The target is the bacterial ATP-dependent DNA helicase RecG.

Target sequence: MDSKEIKQLIQNGEKIDVEFKESKNALTKDVFDTVCSFNNRNGGHILLGVNDKREIVGVSKDKVDKVIKEFTTAINNPQKMYPPLYLLPEVFDIDEKKVIYIKVPEGYQVCRHNGRIWDRSYEGGINITDHSELVYKLYARKQGSYFVIWKRQLYYVRSSAAQNRCDI

Starting binder: DEMVEEFLELYEIYFKYAKNSTTPDAKKLHLLLFAFIIYSDQANATMSRRKKRRYRRKQRRTLKKIRRLARKIQRENQ

Predicted starting complex, target first:
Amino acid sequence: MDSKEIKQLIQNGEKIDVEFKESKNALTKDVFDTVCSFNNRNGGHILLGVNDKREIVGVSKDKVDKVIKEFTTAINNPQKMYPPLYLLPEVFDIDEKKVIYIKVPEGYQVCRHNGRIWDRSYEGGINITDHSELVYKLYARKQGSYFVIWKRQLYYVRSSAAQNRCDI
Amino acid sequence: DEMVEEFLELYEIYFKYAKNSTTPDAKKLHLLLFAFIIYSDQANATMSRRKKRRYRRKQRRTLKKIRRLARKIQRENQ
Repeated sequence: MDSKEIKQLIQNGEKIDVEFKESKNALTKDVFDTVCSFNNRNGGHILLGVNDKREIVGVSKDKVDKVIKEFTTAINNPQKMYPPLYLLPEVFDIDEKKVIYIKVPEGYQVCRHNGRIWDRSYEGGINITDHSELVYKLYARKQGSYFVIWKRQLYYVRSSAAQNRCDI
Repeated sequence: DEMVEEFLELYEIYFKYAKNSTTPDAKKLHLLLFAFIIYSDQANATMSRRKKRRYRRKQRRTLKKIRRLARKIQRENQ
């Protein structure tokens, strides 16, 4: 991702897989609902320092490091984001303003933010936690991933136990 | 874990005999398999020891239902 591609994302506007947040001085908690929704669907792009009119307002220069630290700390905390996510925000200088770019990958497990399940719709993020049919469909989309993950975990446990027995 | 190991064994019965079936038993087994996954995720996601124990209990009860139904389907196809 380079500055030219960032300008193109801004020019194209918000989409089902692209979301802008002003975030001039601080994050709002809705950024994490967006992360959760992208991870539950096909992934996406988050731009901090851009408003809904496609204007680059920038993240304040003295707040950039704080915003990044707050973001990464929250997504790494399993009490806030489960499963925890390990994302690397990138900083760009565009029109003498700081823009923070976050690429959110598609997840292999159902993602929760503060216990709530967020998915994507044409209108953006949607909280499906209390919609049993939508939650069921989300798990159905990811069921193969759960089986792969769980089989790998069992393989490691069984291989470790066999190695320990052979060492005696 | 012990429950996940048994779940994966029982899932193979579903995959072999029930995945492409439209019978009521096959549909019920499918829903129970997803209920097990959901309870497992809920137990893993919570930091509350009380809620975690509740979800593990539900997970175990669901596994018993899966076991009973999967073995019934297996017998009917042998």

All structures and outcomes described here are computed predictions, and none comes from an experiment.

## Mutant 1: I38->Y

On a quick pass, I38->Y seems to hurt predicted binding badly. In the starting binder, I38 on helix 2 rests against target Y139, whereas the mutant cannot be placed reliably on the target. The larger ring may not fit there.

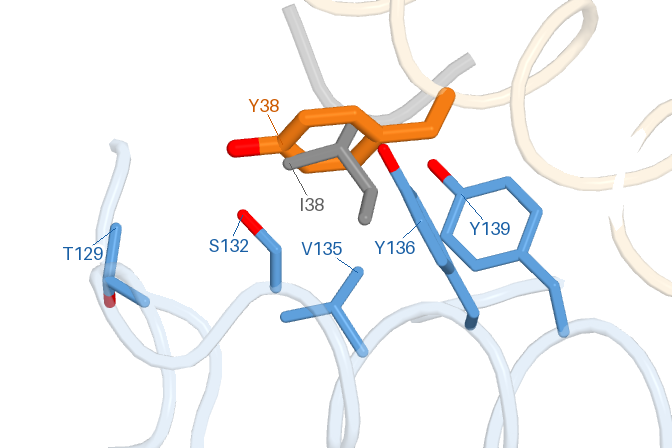
I38->Y, with the old side chain in gray, the new one in orange, and target residues including V135, Y136 and Y139 in blue. Only one of the repeated predictions is pictured each time, with dashes for its possible hydrogen bonds; the text counts only contacts that most of the models share.

## Mutant 2: I37->K

What happens to predicted binding with I37->K is that it goes down. Binder I37, on helix 2, lies among target Y139, Y146, F147 and W150. Lysine yields no dependable complex, perhaps because burying a charge among these rings is costly.

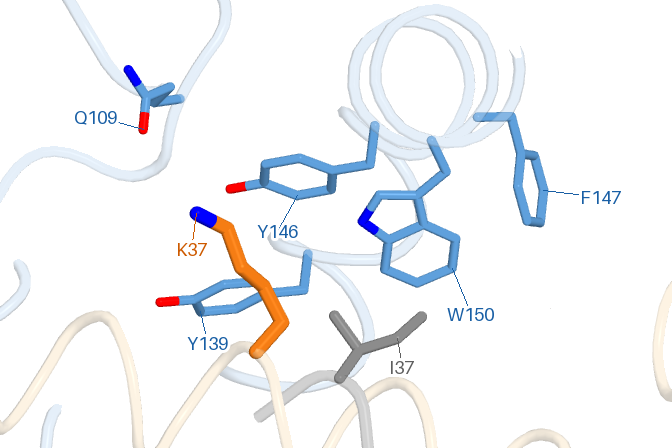
I37->K near target Y139, Y146, F147 and W150.

## Mutant 3: L8->F

Against the best design so far, still the starting binder, L8->F about ties on predicted affinity. This helix 1 position keeps target W150 and L154 while trading K151 for Q153 and V157. The salt bridges from binder E5 and E12 disappear, as does binder L31's contact with target Y136, which may offset any gain.

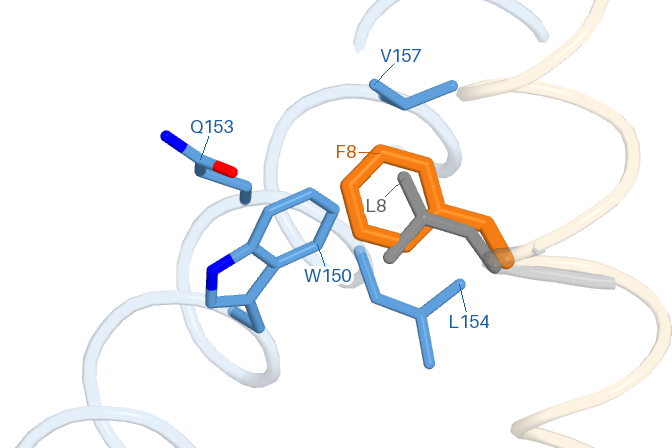
L8->F near target W150, Q153, L154 and V157, with the old binder laid onto the new pose.

## Mutant 4: I37->N

If we introduce I37->N, we see much tighter predicted binding. Asparagine still lies against target Y139 and Y146, leaves F147, and hydrogen-bonds to W150 where isoleucine only packed. A small, neutral amide plausibly satisfies the tryptophan's ring NH without the charge that lysine brings.

On helix 1, binder V4, Y11 and F15 gain contacts with target L154, Q143 and F147, respectively, while binder E12 loses its salt bridge to target K151. The substitution is carried forward.

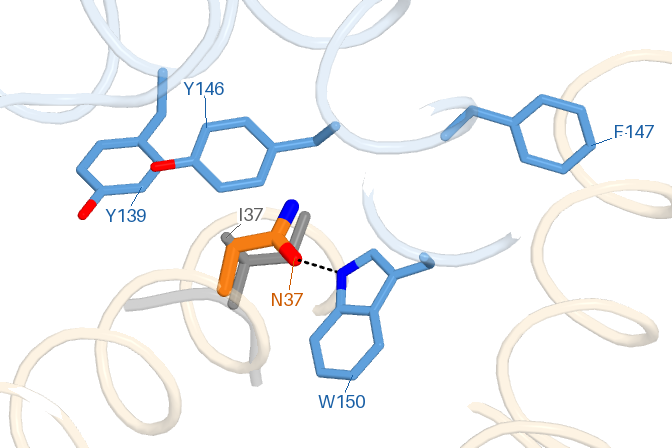
I37->N among target Y139, Y146, F147 and W150.

## Mutant 5: L8->N

The binder with L8->N is predicted to fall far short of the best design so far. Its helix 1 leucine nestles among target F147, W150, K151 and L154, and with asparagine no convincing binding mode emerges. This largely greasy patch probably offers an amide little in return for shedding water.

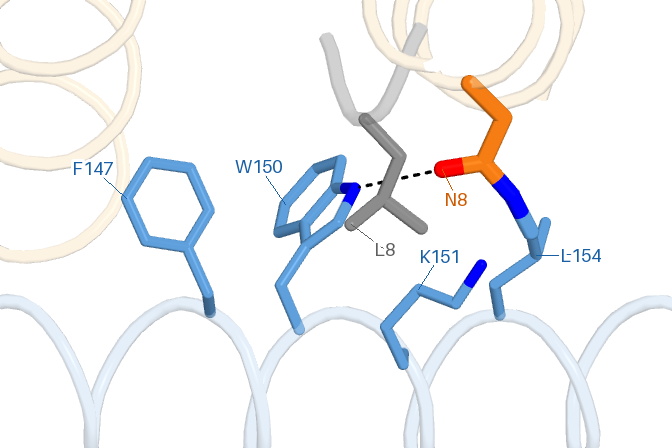
L8->N beside target F147, W150, K151 and L154.

## Mutant 6: E5->I

At first look, E5->I seems neutral for predicted binding. Isoleucine keeps this helix 1 position against target L154 but gives up the salt bridge to target R158. That charge pair may contribute little, or nonpolar contact may compensate. Glutamate stays.

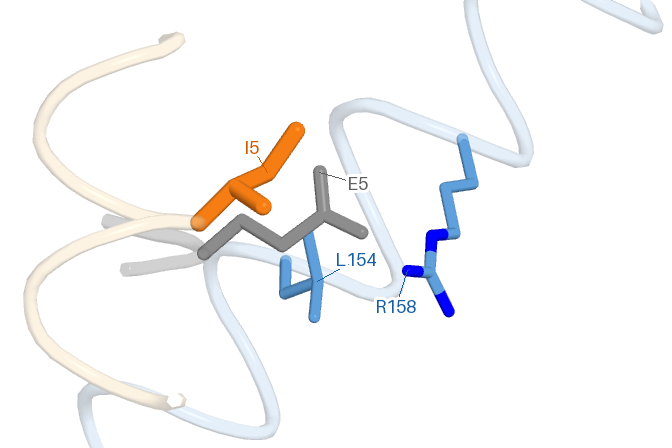
E5->I beside target L154 and R158.

## Mutant 7: Q42->N

With Q42->N, predicted binding goes up. Glutamine on helix 2 only grazes target R112, whereas asparagine hydrogen-bonds to it. The shorter side chain seems to hold its amide in a more useful place. Although binder Y11 stops packing against target Q143, the substitution is kept.

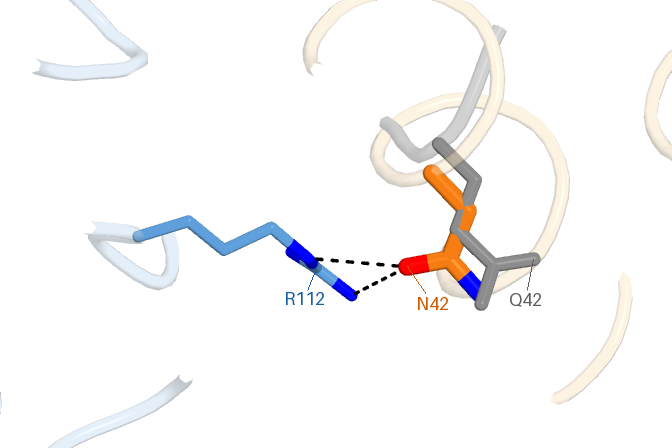
Q42->N next to target R112.

## Mutant 8: F15->V

Against the best design so far, F15->V roughly ties on modelled affinity. Phenylalanine on helix 1 leans on target F147, while valine finds no lasting partner. Binder H30 gains a hydrogen bond to target Q143 as binder Y11 loses its bond to that residue's backbone. The ring appears dispensable, but F15 is retained.

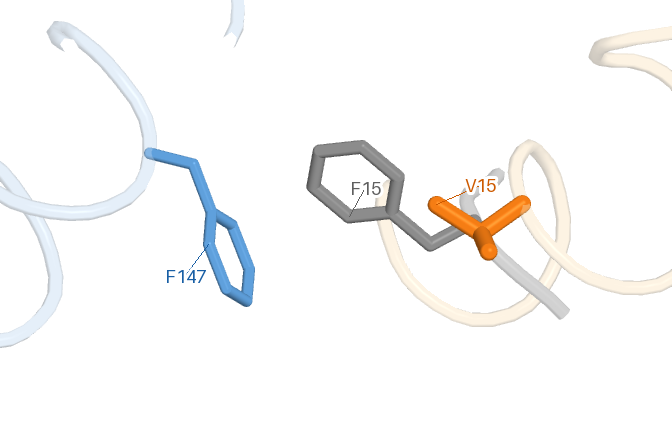
F15->V next to target F147.

## Mutant 9: D1->F

If we introduce D1->F, predicted binding holds about steady. Aspartate, in the loop at the binder's N terminus, touches target V157, and phenylalanine hardly does. A chain end may be too mobile to seat the ring, and D1 stays.

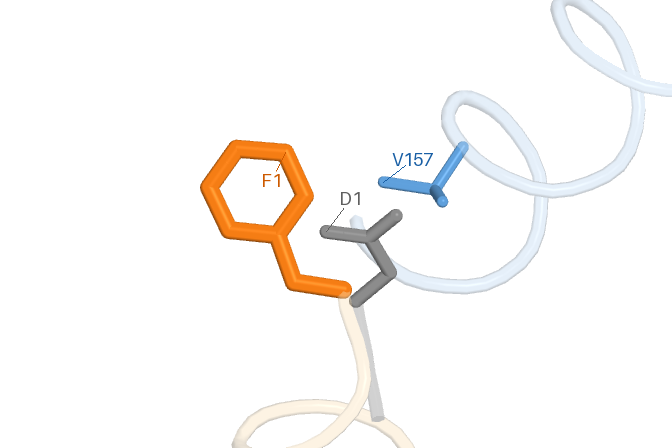
D1->F near target V157.

## Mutant 10: N44->L

The binder with N44->L is predicted to underperform the best design so far. Asparagine on helix 2 both packs against and hydrogen-bonds to target Y82, while leucine only packs. Binder A45 gains contact with target R112, but binder Y14 loses a hydrogen bond to target Q143. The lost polar contacts probably explain the drop.

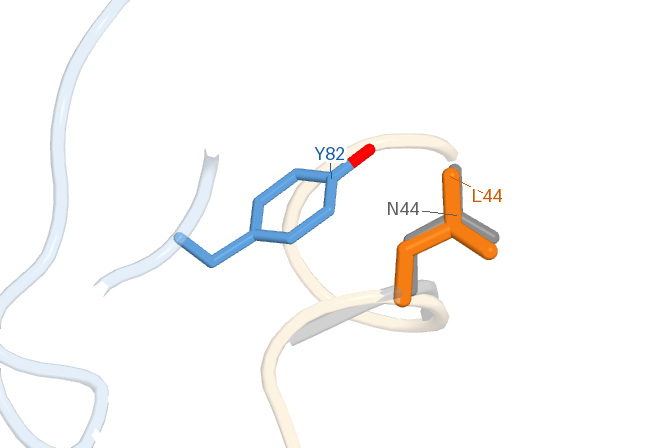
N44->L beside target Y82.

## Mutant 11: F7->L

A quick pass on F7->L shows little change in predicted binding. Either side chain reaches target W150 from helix 1, suggesting that a ring is optional here. Binder A45 gains contact with target R112, binder Y11 and Y14 lose hydrogen bonds to target Q143, and binder E12 leaves target F147. The substitution is not kept.

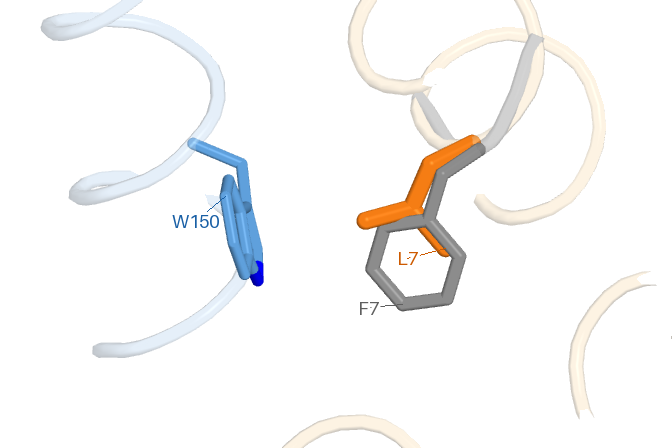
F7->L beside target W150.

## Mutant 12: L8->V

What happens to predicted binding with L8->V is that it rises. Valine gives up target F147 but holds W150, K151 and L154, and nearby on helix 1, binder Y11 packs against target Q143 again.

Given that phenylalanine ties and asparagine falls far behind in earlier backgrounds, this position seems to need a nonpolar side chain, and a compact one may let the helix settle better. V8 is carried forward.

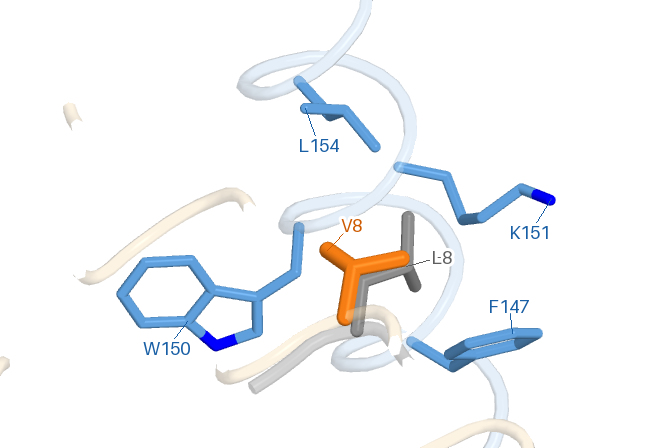
L8->V among target F147, W150, K151 and L154.

## Mutant 13: V4->I

Against the best design so far, V4->I comes out about level on predicted affinity. Both residues meet target W150, Q153 and L154 from helix 1. The extra carbon finds no new partner, and valine stays.

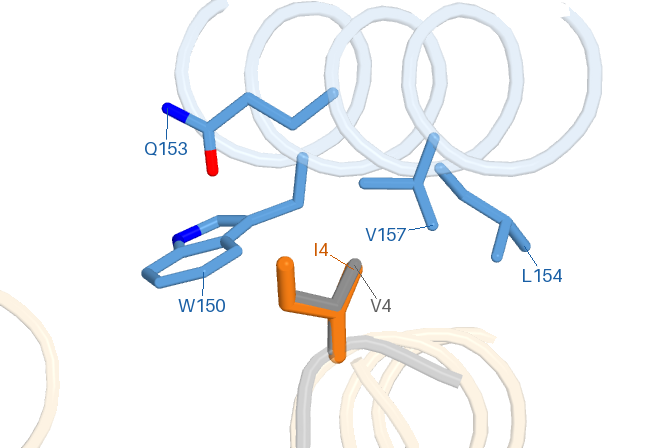
V4->I near target W150, Q153, L154 and V157.

## Mutant 14: D41->I

If we introduce D41->I, we see far looser predicted binding. Aspartate on helix 2 forms a salt bridge with target R112, hydrogen-bonds to target Q109, Y139 and Y146, and lies against those tyrosines and target Y82. Isoleucine cannot supply the polar interactions, which likely explains why the mutant has no well-defined position on the target.

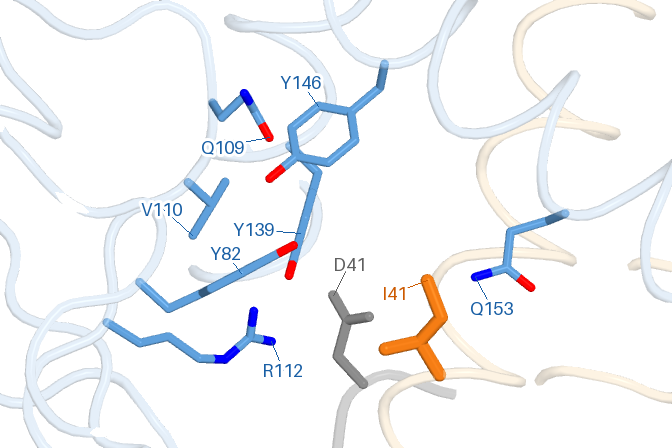
D41->I amid target Y82, Q109, R112, Y139 and Y146.

## Mutant 15: M47->R

The binder with M47->R is expected to roughly match the best design so far. Arginine preserves this loop position's contact with target Q79 and adds a hydrogen bond to its backbone. Competition from water may make that bond worth little, and the substitution is not adopted.

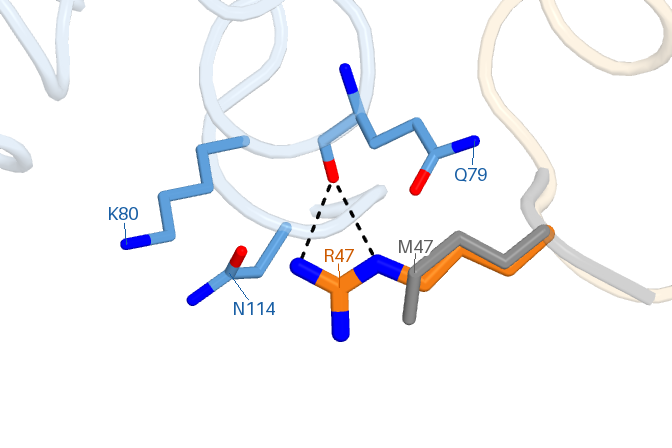
M47->R near target Q79, K80 and N114.

## Mutant 16: M47->S

At a glance, M47->S seems neutral for predicted binding. Serine scarcely reaches target Q79, where methionine rests. Since neither adding nor removing contact matters much, this loop position appears peripheral, and methionine remains.

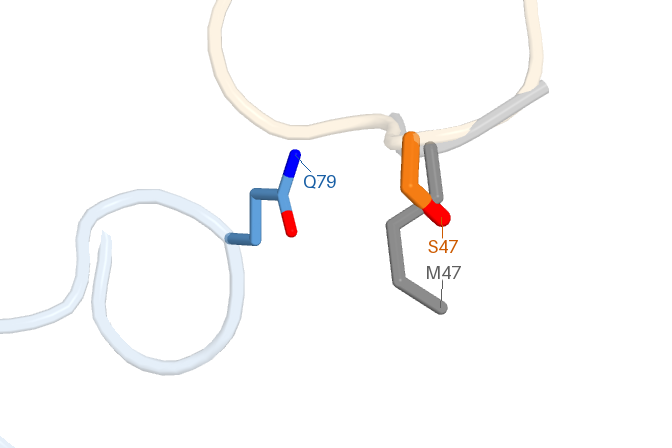
M47->S near target Q79.

## Mutant 17: F34->L

With F34->L, predicted binding goes up. Leucine on helix 2 keeps target Y136, Y139 and A140 but lets go of Q143. Binder A35 now reaches target Y136, while binder Y14 no longer packs against target Q143. The smaller side chain may let helix 2 sit closer, and it is kept.

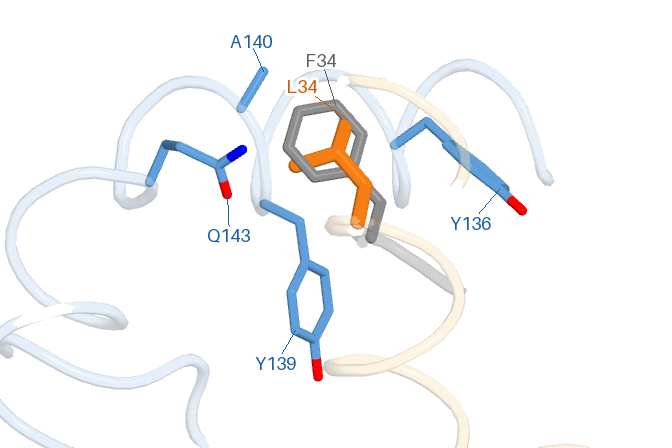
F34->L among target Y136, Y139, A140 and Q143.

## The resulting design

The best design overall carries L8->V/F34->L/I37->N/Q42->N. It is predicted to bind far better than the starting binder, and its interface is modelled with confidence.

Final binder: DEMVEEFVELYEIYFKYAKNSTTPDAKKLHLLLLAFNIYSDNANATMSRRKKRRYRRKQRRTLKKIRRLARKIQRENQ

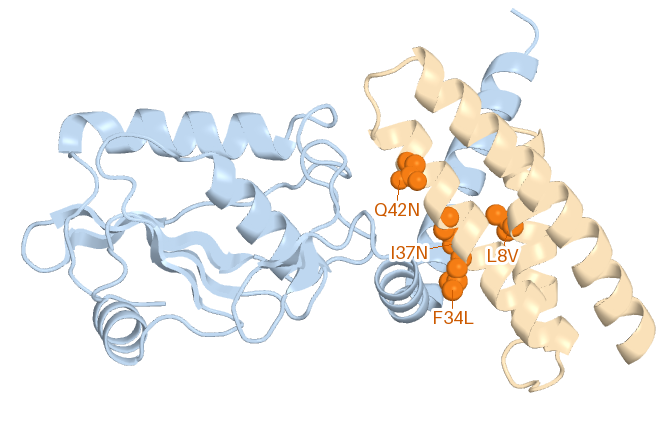
The whole final complex, with the target in pale blue, the binder in pale orange, and side chains that differ from the start as orange spheres.

## What this target wants

The predictions favor a set of short polar side chains on binder helix 2. Aspartate at 41 engages target Q109, R112, Y139 and Y146, while asparagines at 37, 42 and 44 hydrogen-bond to target W150, R112 and Y82, respectively.

Around them, the predictions favor modest aliphatic side chains: leucine at 34 and isoleucine at 38 against target Y136 and Y139, and valine at 8 against target W150, K151 and L154. Binder positions 1, 4, 5, 7, 15 and 47 tolerate the substitutions tried but gain nothing clear from them.

The changes to avoid in the binder, as modelled, are nonpolar replacements at 41 or 44, lysine at 37, a bulky tyrosine at 38 and a polar asparagine at 8.